Designing a minibinder against Chlorovirus penton capsid protein P1

The starting design was a helical minibinder of 76 residues, set against penton capsid protein P1 from Chlorovirus.

Target sequence: MVETTQHFVSIESSNRPDPANTTPANYSIQLPQRYRNIWSAMLVNIALPAVSPPQKYVYLDIDKLNSIDSTSPSGGVNFALAKIPLSIAGTGNVFFADTMTSSFPNVPLQNPVATMDKLNIKLKDANGNVLTIPAGNEHSFMIQLTCGDYIPRGGGSTITQNGRVLGGTR

Starting binder sequence: SFFQLQLEHVKRYARKHPAQGVNVGLAFVENRARRSSDEQLEEALEFVERLATTDADRELVREVRERVFAELEASR

A model of the two together, with the target as the first chain:
């Protein structure tokens, strides 16, 4: 039986390096510690202010933590961590949270991450274009990292709901 | 609780970004409407009401409160 550890990590775009001169749509940020043996990641929630021009949804791209494929012509494998629907009611401001799989799945990573101390964050449209978001238009999100005792060999993930291997009897 | 984790996230965001605080807080309430108890929704709305300092914001909070609880009553 394999044991896993869950970590909840809050990311604030305003804590990025040089926030006055960089876009919150494309940045790198240091994690509060070095996480090891990351088997999967899930978006827990996001507070995202209005974007211009209006979008029906945005993709949260966290690079090595991406697990969602897309039909995007710009390269769709591991396109994003999450697809975030935005309010269409004209407010533009969004808080979105979905705890149970419908919009924010906890999918085993194609390439589990042995060690990570930095995130690369992009907010992008369905075509893979990074959104134009000015400094000051800041967001905050939380992710859950599922970390195991080792890195699975051979590439493909076998981690399932509750951290067990599919096809076992336990 | 998970509700409290999410509400604390909303509170931190609203304190750091007060111009968006009411709207983000109300989006949270609408997101949680069918997933939280009446007591939890009331707690969140009371927080957002404390943020609402303009007549426009207070009216928006009232409208969302009325809509959310009317929809919940209709579903019972």

The binder lay across the target's strands using its first two helices. On helix 1, binder Q6 hydrogen-bonded to target N45, H9 to N45 and S140, and Y13 to the backbone of E138. Binder V10 joined V24, A27 and F28 of helix 2 around target F95. All structures and binding effects here are model predictions, and experiments might show otherwise.

1. N23->D/N31->V had a large positive predicted effect. On helix 2, N23 had simply touched target N93, whereas D23 hydrogen-bonded to T91 and N93 and reached V94. V31 traded a hydrogen bond to the target's A97 backbone for contact with F96 and T101, and binder E30 gained a bond to the backbone of target G90. A polar anchor on the loop and a nonpolar group beside an aromatic ring both seem reasonable, though their contributions could not be separated. This design became the current lead, in which binder V10 and F28 lay against target F96.

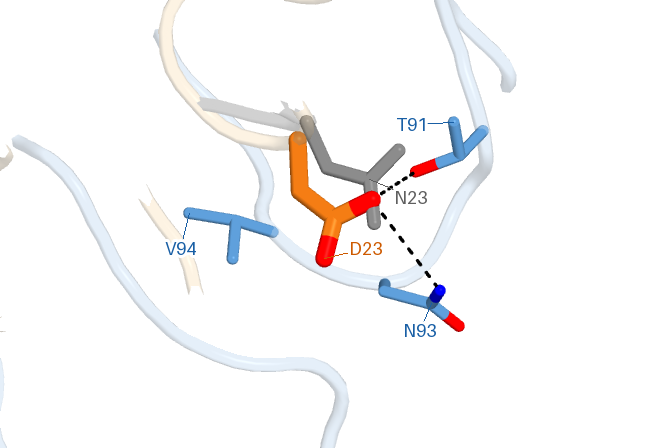
N23->D beside target T91, N93 and V94, with the old side chain in gray, the new one in orange and target residues in blue. Dashes in these pictures mark polar contacts in a single prediction; the text goes by what most predictions agree on, which may be fewer bonds.

2. F2->L was predicted to impair binding greatly. Near the start of helix 1, the phenylalanine had covered target D98, T99 and M100, but leucine reached only M100. Binder Q6 also switched its hydrogen bond from target N45 to D98, and E30 lost its bond to G90. The broad ring probably helped seat this end of the helix. F2 stayed.

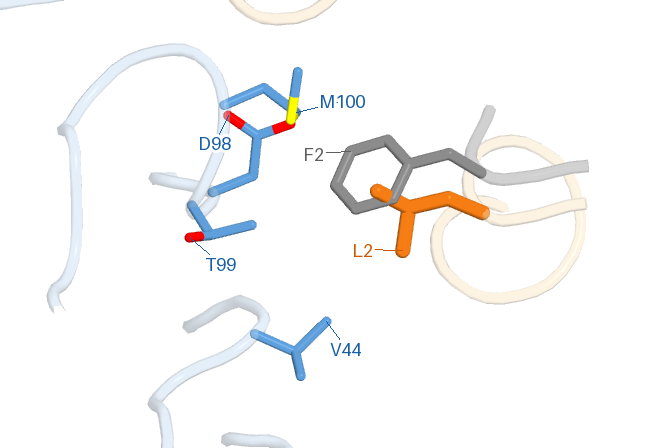
F2->L with target V44, D98, T99 and M100.

3. Q6->D was predicted to improve binding. The shorter helix 1 side chain kept the hydrogen bond to target N45 and now touched F96 as well as D98. Binder R12 gained a hydrogen bond to target S10 and a salt bridge with E12. Those gains may have outweighed placing D6 near the like charge of D98, but the local contacts alone do not explain the result. D6 entered the current lead.

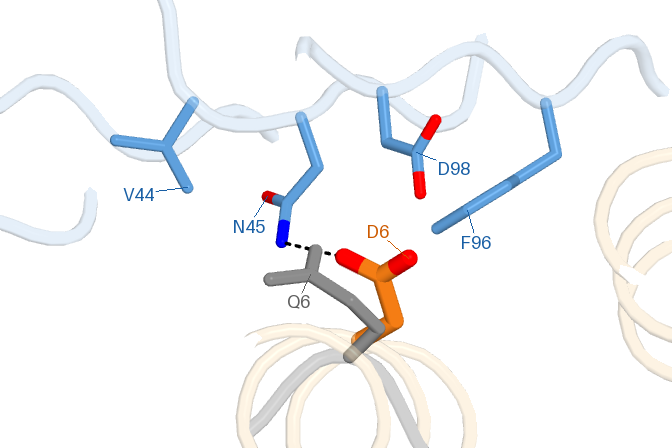
Q6->D among target V44, N45, F96 and D98.

4. For D6->I/H17->K/Q20->W, the predicted effect was strongly negative. I6 removed the charge near target D98 but could not hydrogen-bond to N45. K17, in the binder's loop, exchanged contact with E138 for a bond to the G136 backbone, and W20 on helix 2 spread from V94 to P49 and N137. Binder H9 and R12 lost bonds to the target's S140 backbone and S10, so a disturbed helix 1 may have cost more than the new contacts gave. None was kept.

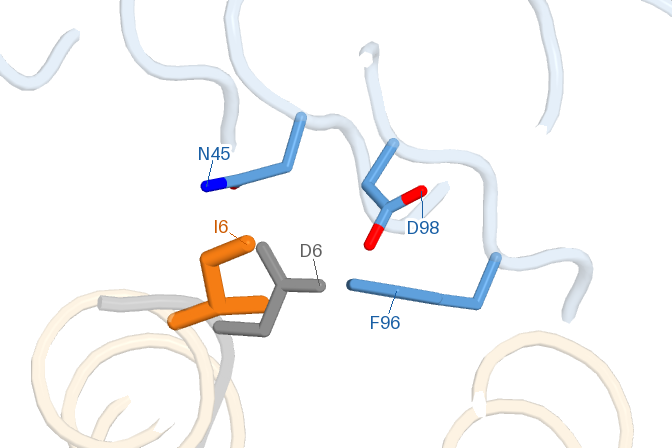
D6->I next to target N45, F96 and D98.

5. D6->Y/Y13->W was predicted to impair binding severely, and the model could not place the binder reliably. D6 had bonded to target N45, while Y13 had fitted among A47, V94, H139 and S140 and bonded to the E138 backbone. Either larger ring may have crowded the helix 1 face. The current lead stood.

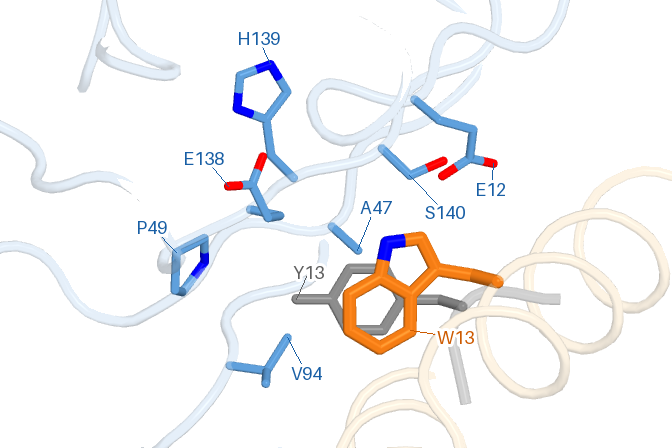
Y13->W with target E12, A47, P49, V94, E138, H139 and S140.

6. V10->Y had a large negative predicted effect. The helix 1 valine had rested against target F96, but tyrosine found no consistent partner. Helix 2 picked up contacts with target P49 and V94, while binder L5, H9 and R12 lost theirs with F8, F141 and S10. This suggests that the ring did not fit and shifted the binder. V10 remained.

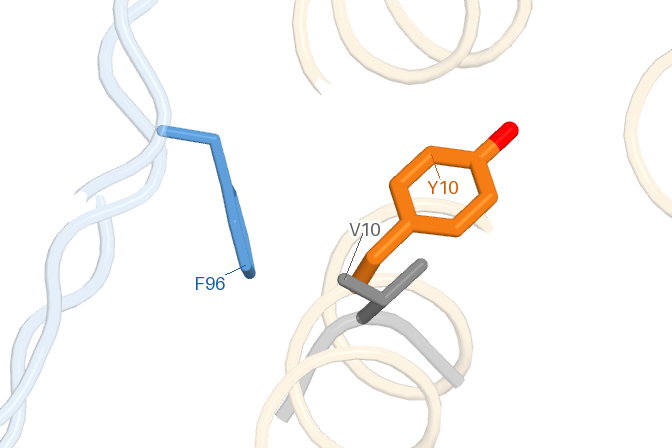
V10->Y beside target F96.

7. With D23->W/R32->F, predicted binding was impaired. W23 lay against target T91 and G92 without the aspartate's hydrogen bonds to T91 and N93. Further along helix 2, F32 still touched target D98 but could not replace the arginine's salt bridge. Both substitutions exchanged polar pairings for simple contact, a likely cause of the decline, and both were dropped.

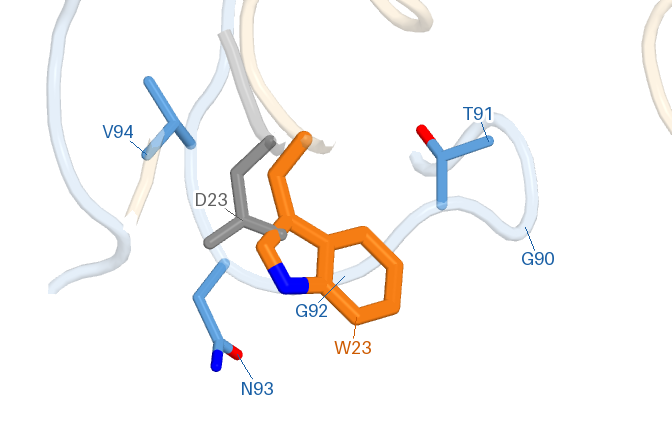
D23->W along the target stretch G90, T91, G92, N93 and V94.

8. D23->E was predicted to impair binding sharply. Glutamate kept the charge and the hydrogen bond to target N93 but lost T91, and binder E30 lost its bond to the G90 backbone. Since only one methylene group had been added, the loop appeared to need a particular reach as well as a hydrogen-bond acceptor. D23 stayed.

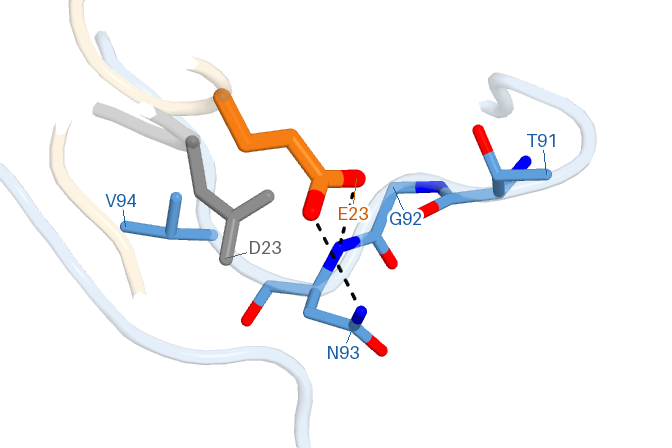
D23->E near target T91, G92, N93 and V94.

9. The predicted effect of Y13->A/V24->M was strongly negative, with no dependable binding arrangement. Alanine removed the ring that had sat against target A47, V94, H139 and S140, along with the bond to E138. Methionine put a longer chain where V24 had met target V94. Losing the tyrosine is a plausible cause, but the pair did not isolate it. Neither was retained.

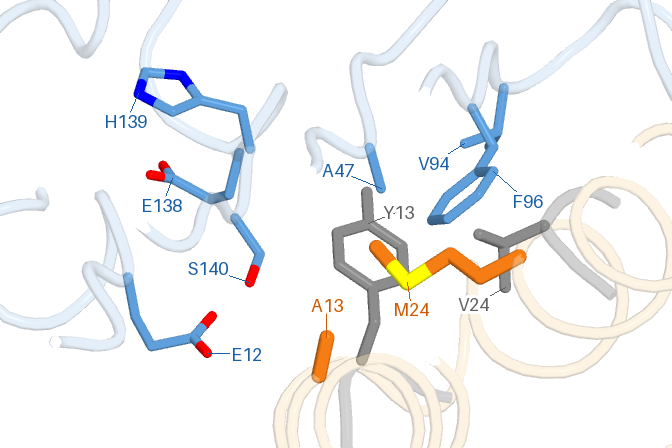
Y13->A and V24->M with target E12, A47, V94, F96, E138, H139 and S140.

10. V31->D was predicted to impair binding greatly, leaving the binder's position uncertain. The helix 2 valine had touched target F96 and T101. Aspartate there would probably have to shed water beside an aromatic ring, with the negative D98 nearby. The current lead kept V31.

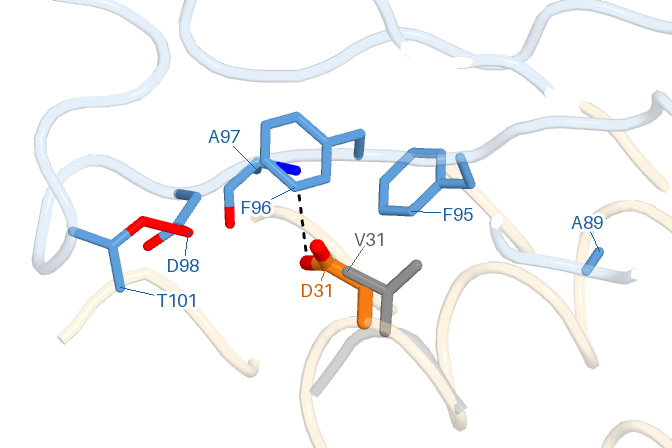
V31->D with target A89, F95, F96, A97, D98 and T101.

11. For V24->N, the predicted effect was large and negative. Asparagine still touched target V94 from helix 2, but its amide gained no hydrogen bond to the target. Binder H9 lost contact with F141, and R12 lost its links to S10 and E12. A polar group seemed poorly suited to this nonpolar patch, and it was not kept.

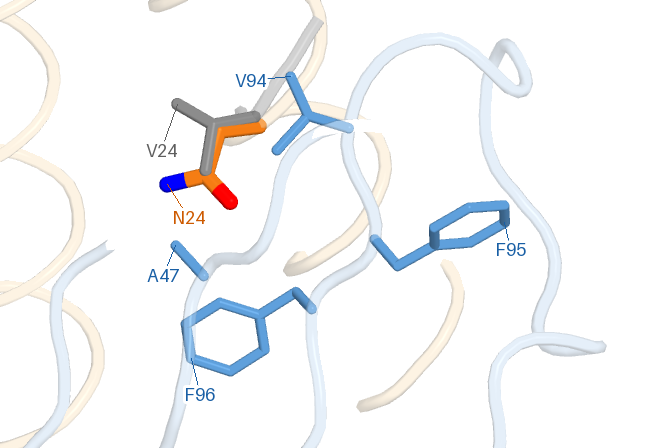
V24->N facing target A47, V94, F95 and F96.

12. D6->Q/Q20->L/D23->N had a negative predicted effect. Two of these substitutions restored starting residues: Q6 kept the bond to target N45 but lost contact with F96 and D98, and N23 bonded to N93 but no longer to T91. L20 touched V94, much as glutamine had. The binder's R12 and E30 also lost their hydrogen bonds to S10 and G90. This was consistent with a preference for the aspartates, which stayed.

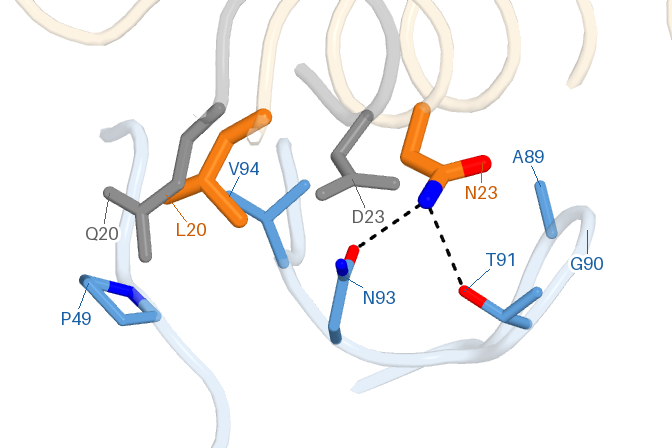
D23->N and Q20->L with target P49, A89, G90, T91, N93 and V94.

13. H9->S/E30->N was predicted to impair binding heavily. On helix 1, serine kept a hydrogen bond to target N45 but gave up the histidine's contacts with I46, S140 and F141. On helix 2, N30 only grazed A89 and lacked the bond to the G90 backbone. Both side chains were probably too short to do their predecessors' work, and the current lead was unchanged.

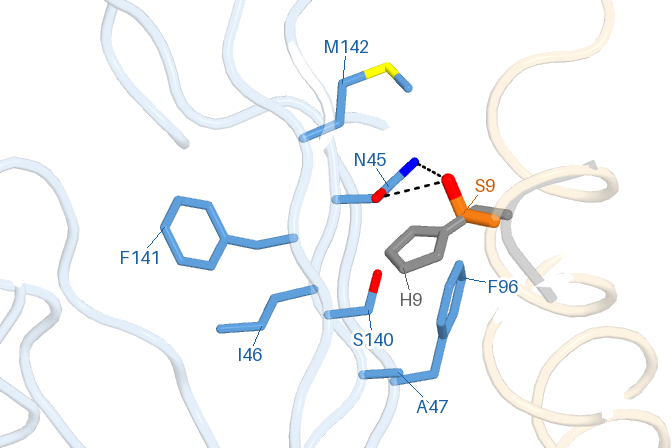
H9->S with target N45, I46, A47, F96, S140, F141 and M142.

14. Y13->L/F28->S/R35->L had a strongly negative predicted effect, and no credible complex emerged. The substitutions removed the tyrosine's ring and its bond to target E138, the F28 ring from beside target F96, and the bond from the binder's loop residue R35 to the M100 backbone. Any of these losses could have mattered. All three original residues remained.

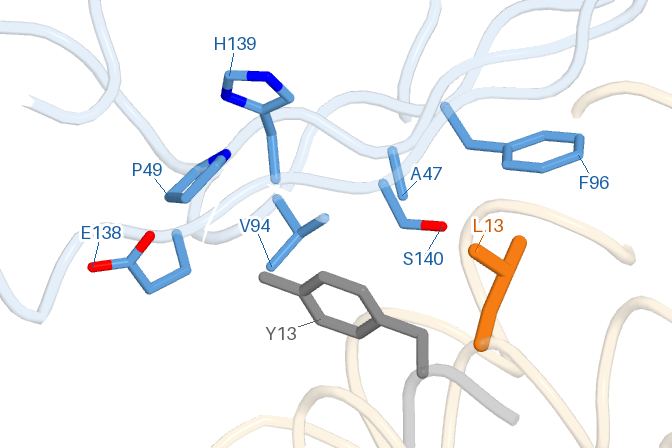
Y13->L with target A47, P49, V94, F96, E138, H139 and S140.

15. With K16->L/V24->Y/R67->E, predicted binding was badly impaired and the model settled on no clear placement. Leucine could not make K16's hydrogen bond to target N15, and tyrosine may have been too bulky where V24 had met V94. R67, on helix 4, had held no consistent target contact, so the role of its charge reversal was unclear. The set was discarded.

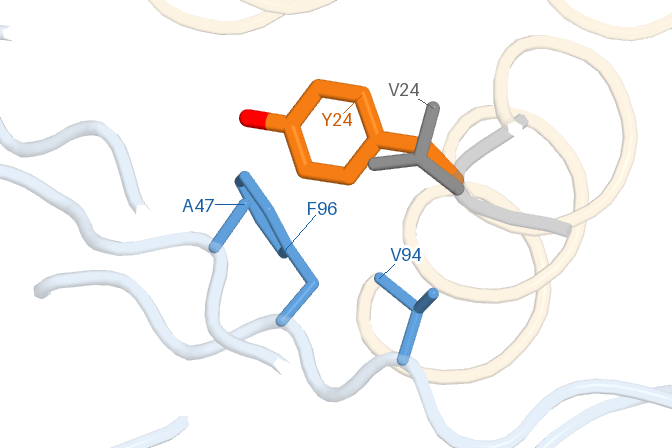
V24->Y near target A47, V94 and F96.

16. D6->M/H9->N/D23->N was predicted to impair binding greatly, again without a trustworthy arrangement. Methionine could not replace D6's bond to target N45, asparagine lacked the H9 ring that had lain against I46 and F141, and N23 removed the charge beside T91 and N93. Weakening both helices' attachments at once may have been too much. The current lead held.

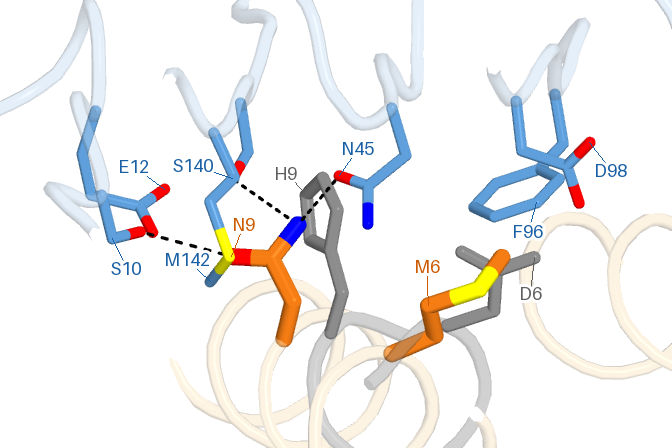
H9->N and D6->M with target S10, E12, N45, F96, D98, S140 and M142.

17. H9->F/Q20->R/V24->L had a positive predicted effect. F9 gave up the histidine's hydrogen bonds but kept its neighbors and added target A47 and F96. R20 still touched V94, reached P49, and hydrogen-bonded to N137 and the G136 backbone. L24 extended from V94 to A47 and F96. Fuller coverage of the nonpolar strand surface and new bonds to the loop probably outweighed the losses, which included binder R12's salt bridge with E12. No single substitution could be credited, and all three joined the current lead.

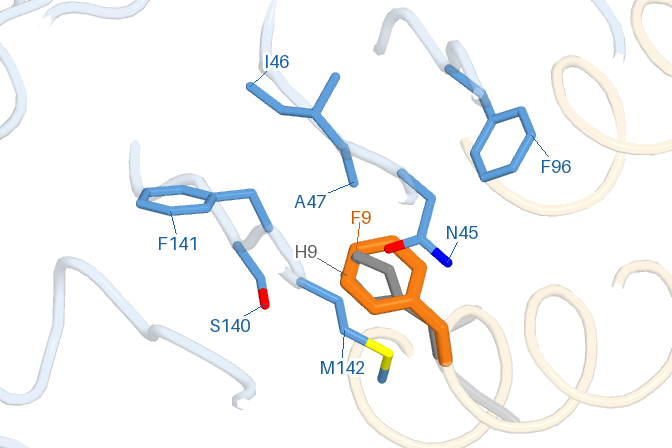
H9->F among target N45, I46, A47, F96, S140, F141 and M142.

18. D23->Y/L24->F was predicted to impair binding severely. Y23 touched target T91 and V94 but lost the hydrogen bond to T91. F24 reached L48, P49 and F95 while leaving F96. Binder R20 lost contact with V94, and E30 with A89 and G90, suggesting that the adjacent rings displaced helix 2. Neither was kept.

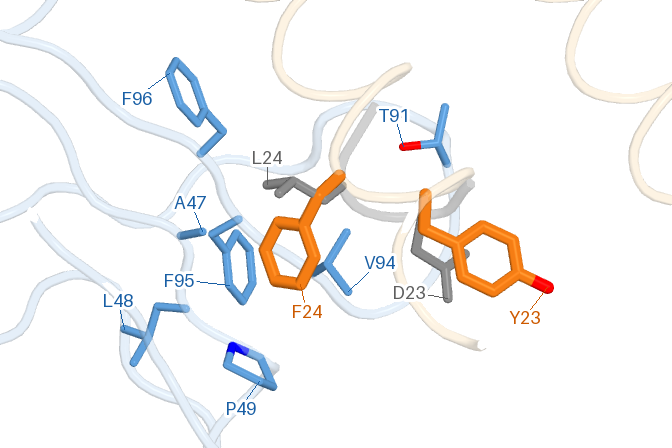
L24->F and D23->Y with target A47, L48, P49, T91, V94, F95 and F96.

The best design overall came from trial 17 and carried Q6->D/H9->F/Q20->R/N23->D/V24->L/N31->V. Its predicted binding was greatly improved over the start, and its interface was modelled with confidence.

Final binder sequence: SFFQLDLEFVKRYARKHPARGVDLGLAFVEVRARRSSDEQLEEALEFVERLATTDADRELVREVRERVFAELEASR

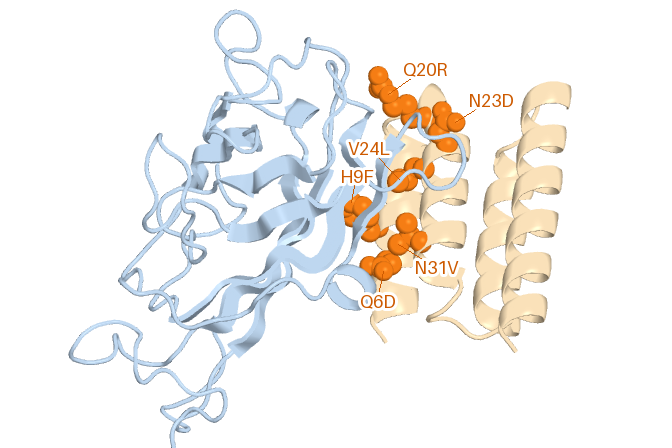
The whole final complex, with the target in pale blue, the binder in pale orange and side chains that differ from the start as orange spheres.

Against this target, the predictions favor a nonpolar center of well-matched size over target A47, V94 and F96. In the binder, that means rings at F9 and F28, small branched side chains at V10 and V31, and a medium aliphatic one at L24. They also favor an aromatic F2 by target T99 and M100, and Y13 by H139 and S140, although Y13 was only replaced alongside other substitutions.

Around that center, the predictions favor polar side chains of the right reach: binder D6 for target N45, R20 for G136 and N137, D23 for T91, E30 for the G90 backbone and R32 for D98. The clearest things to avoid are leucine at position 2, tyrosine at 10, glutamate at 23, asparagine at 24 and aspartate at 31, each predicted to impair binding greatly on its own. Designs with large rings at 23 or 24, or smaller side chains at 9 or 13, also fared poorly, though always with other changes present.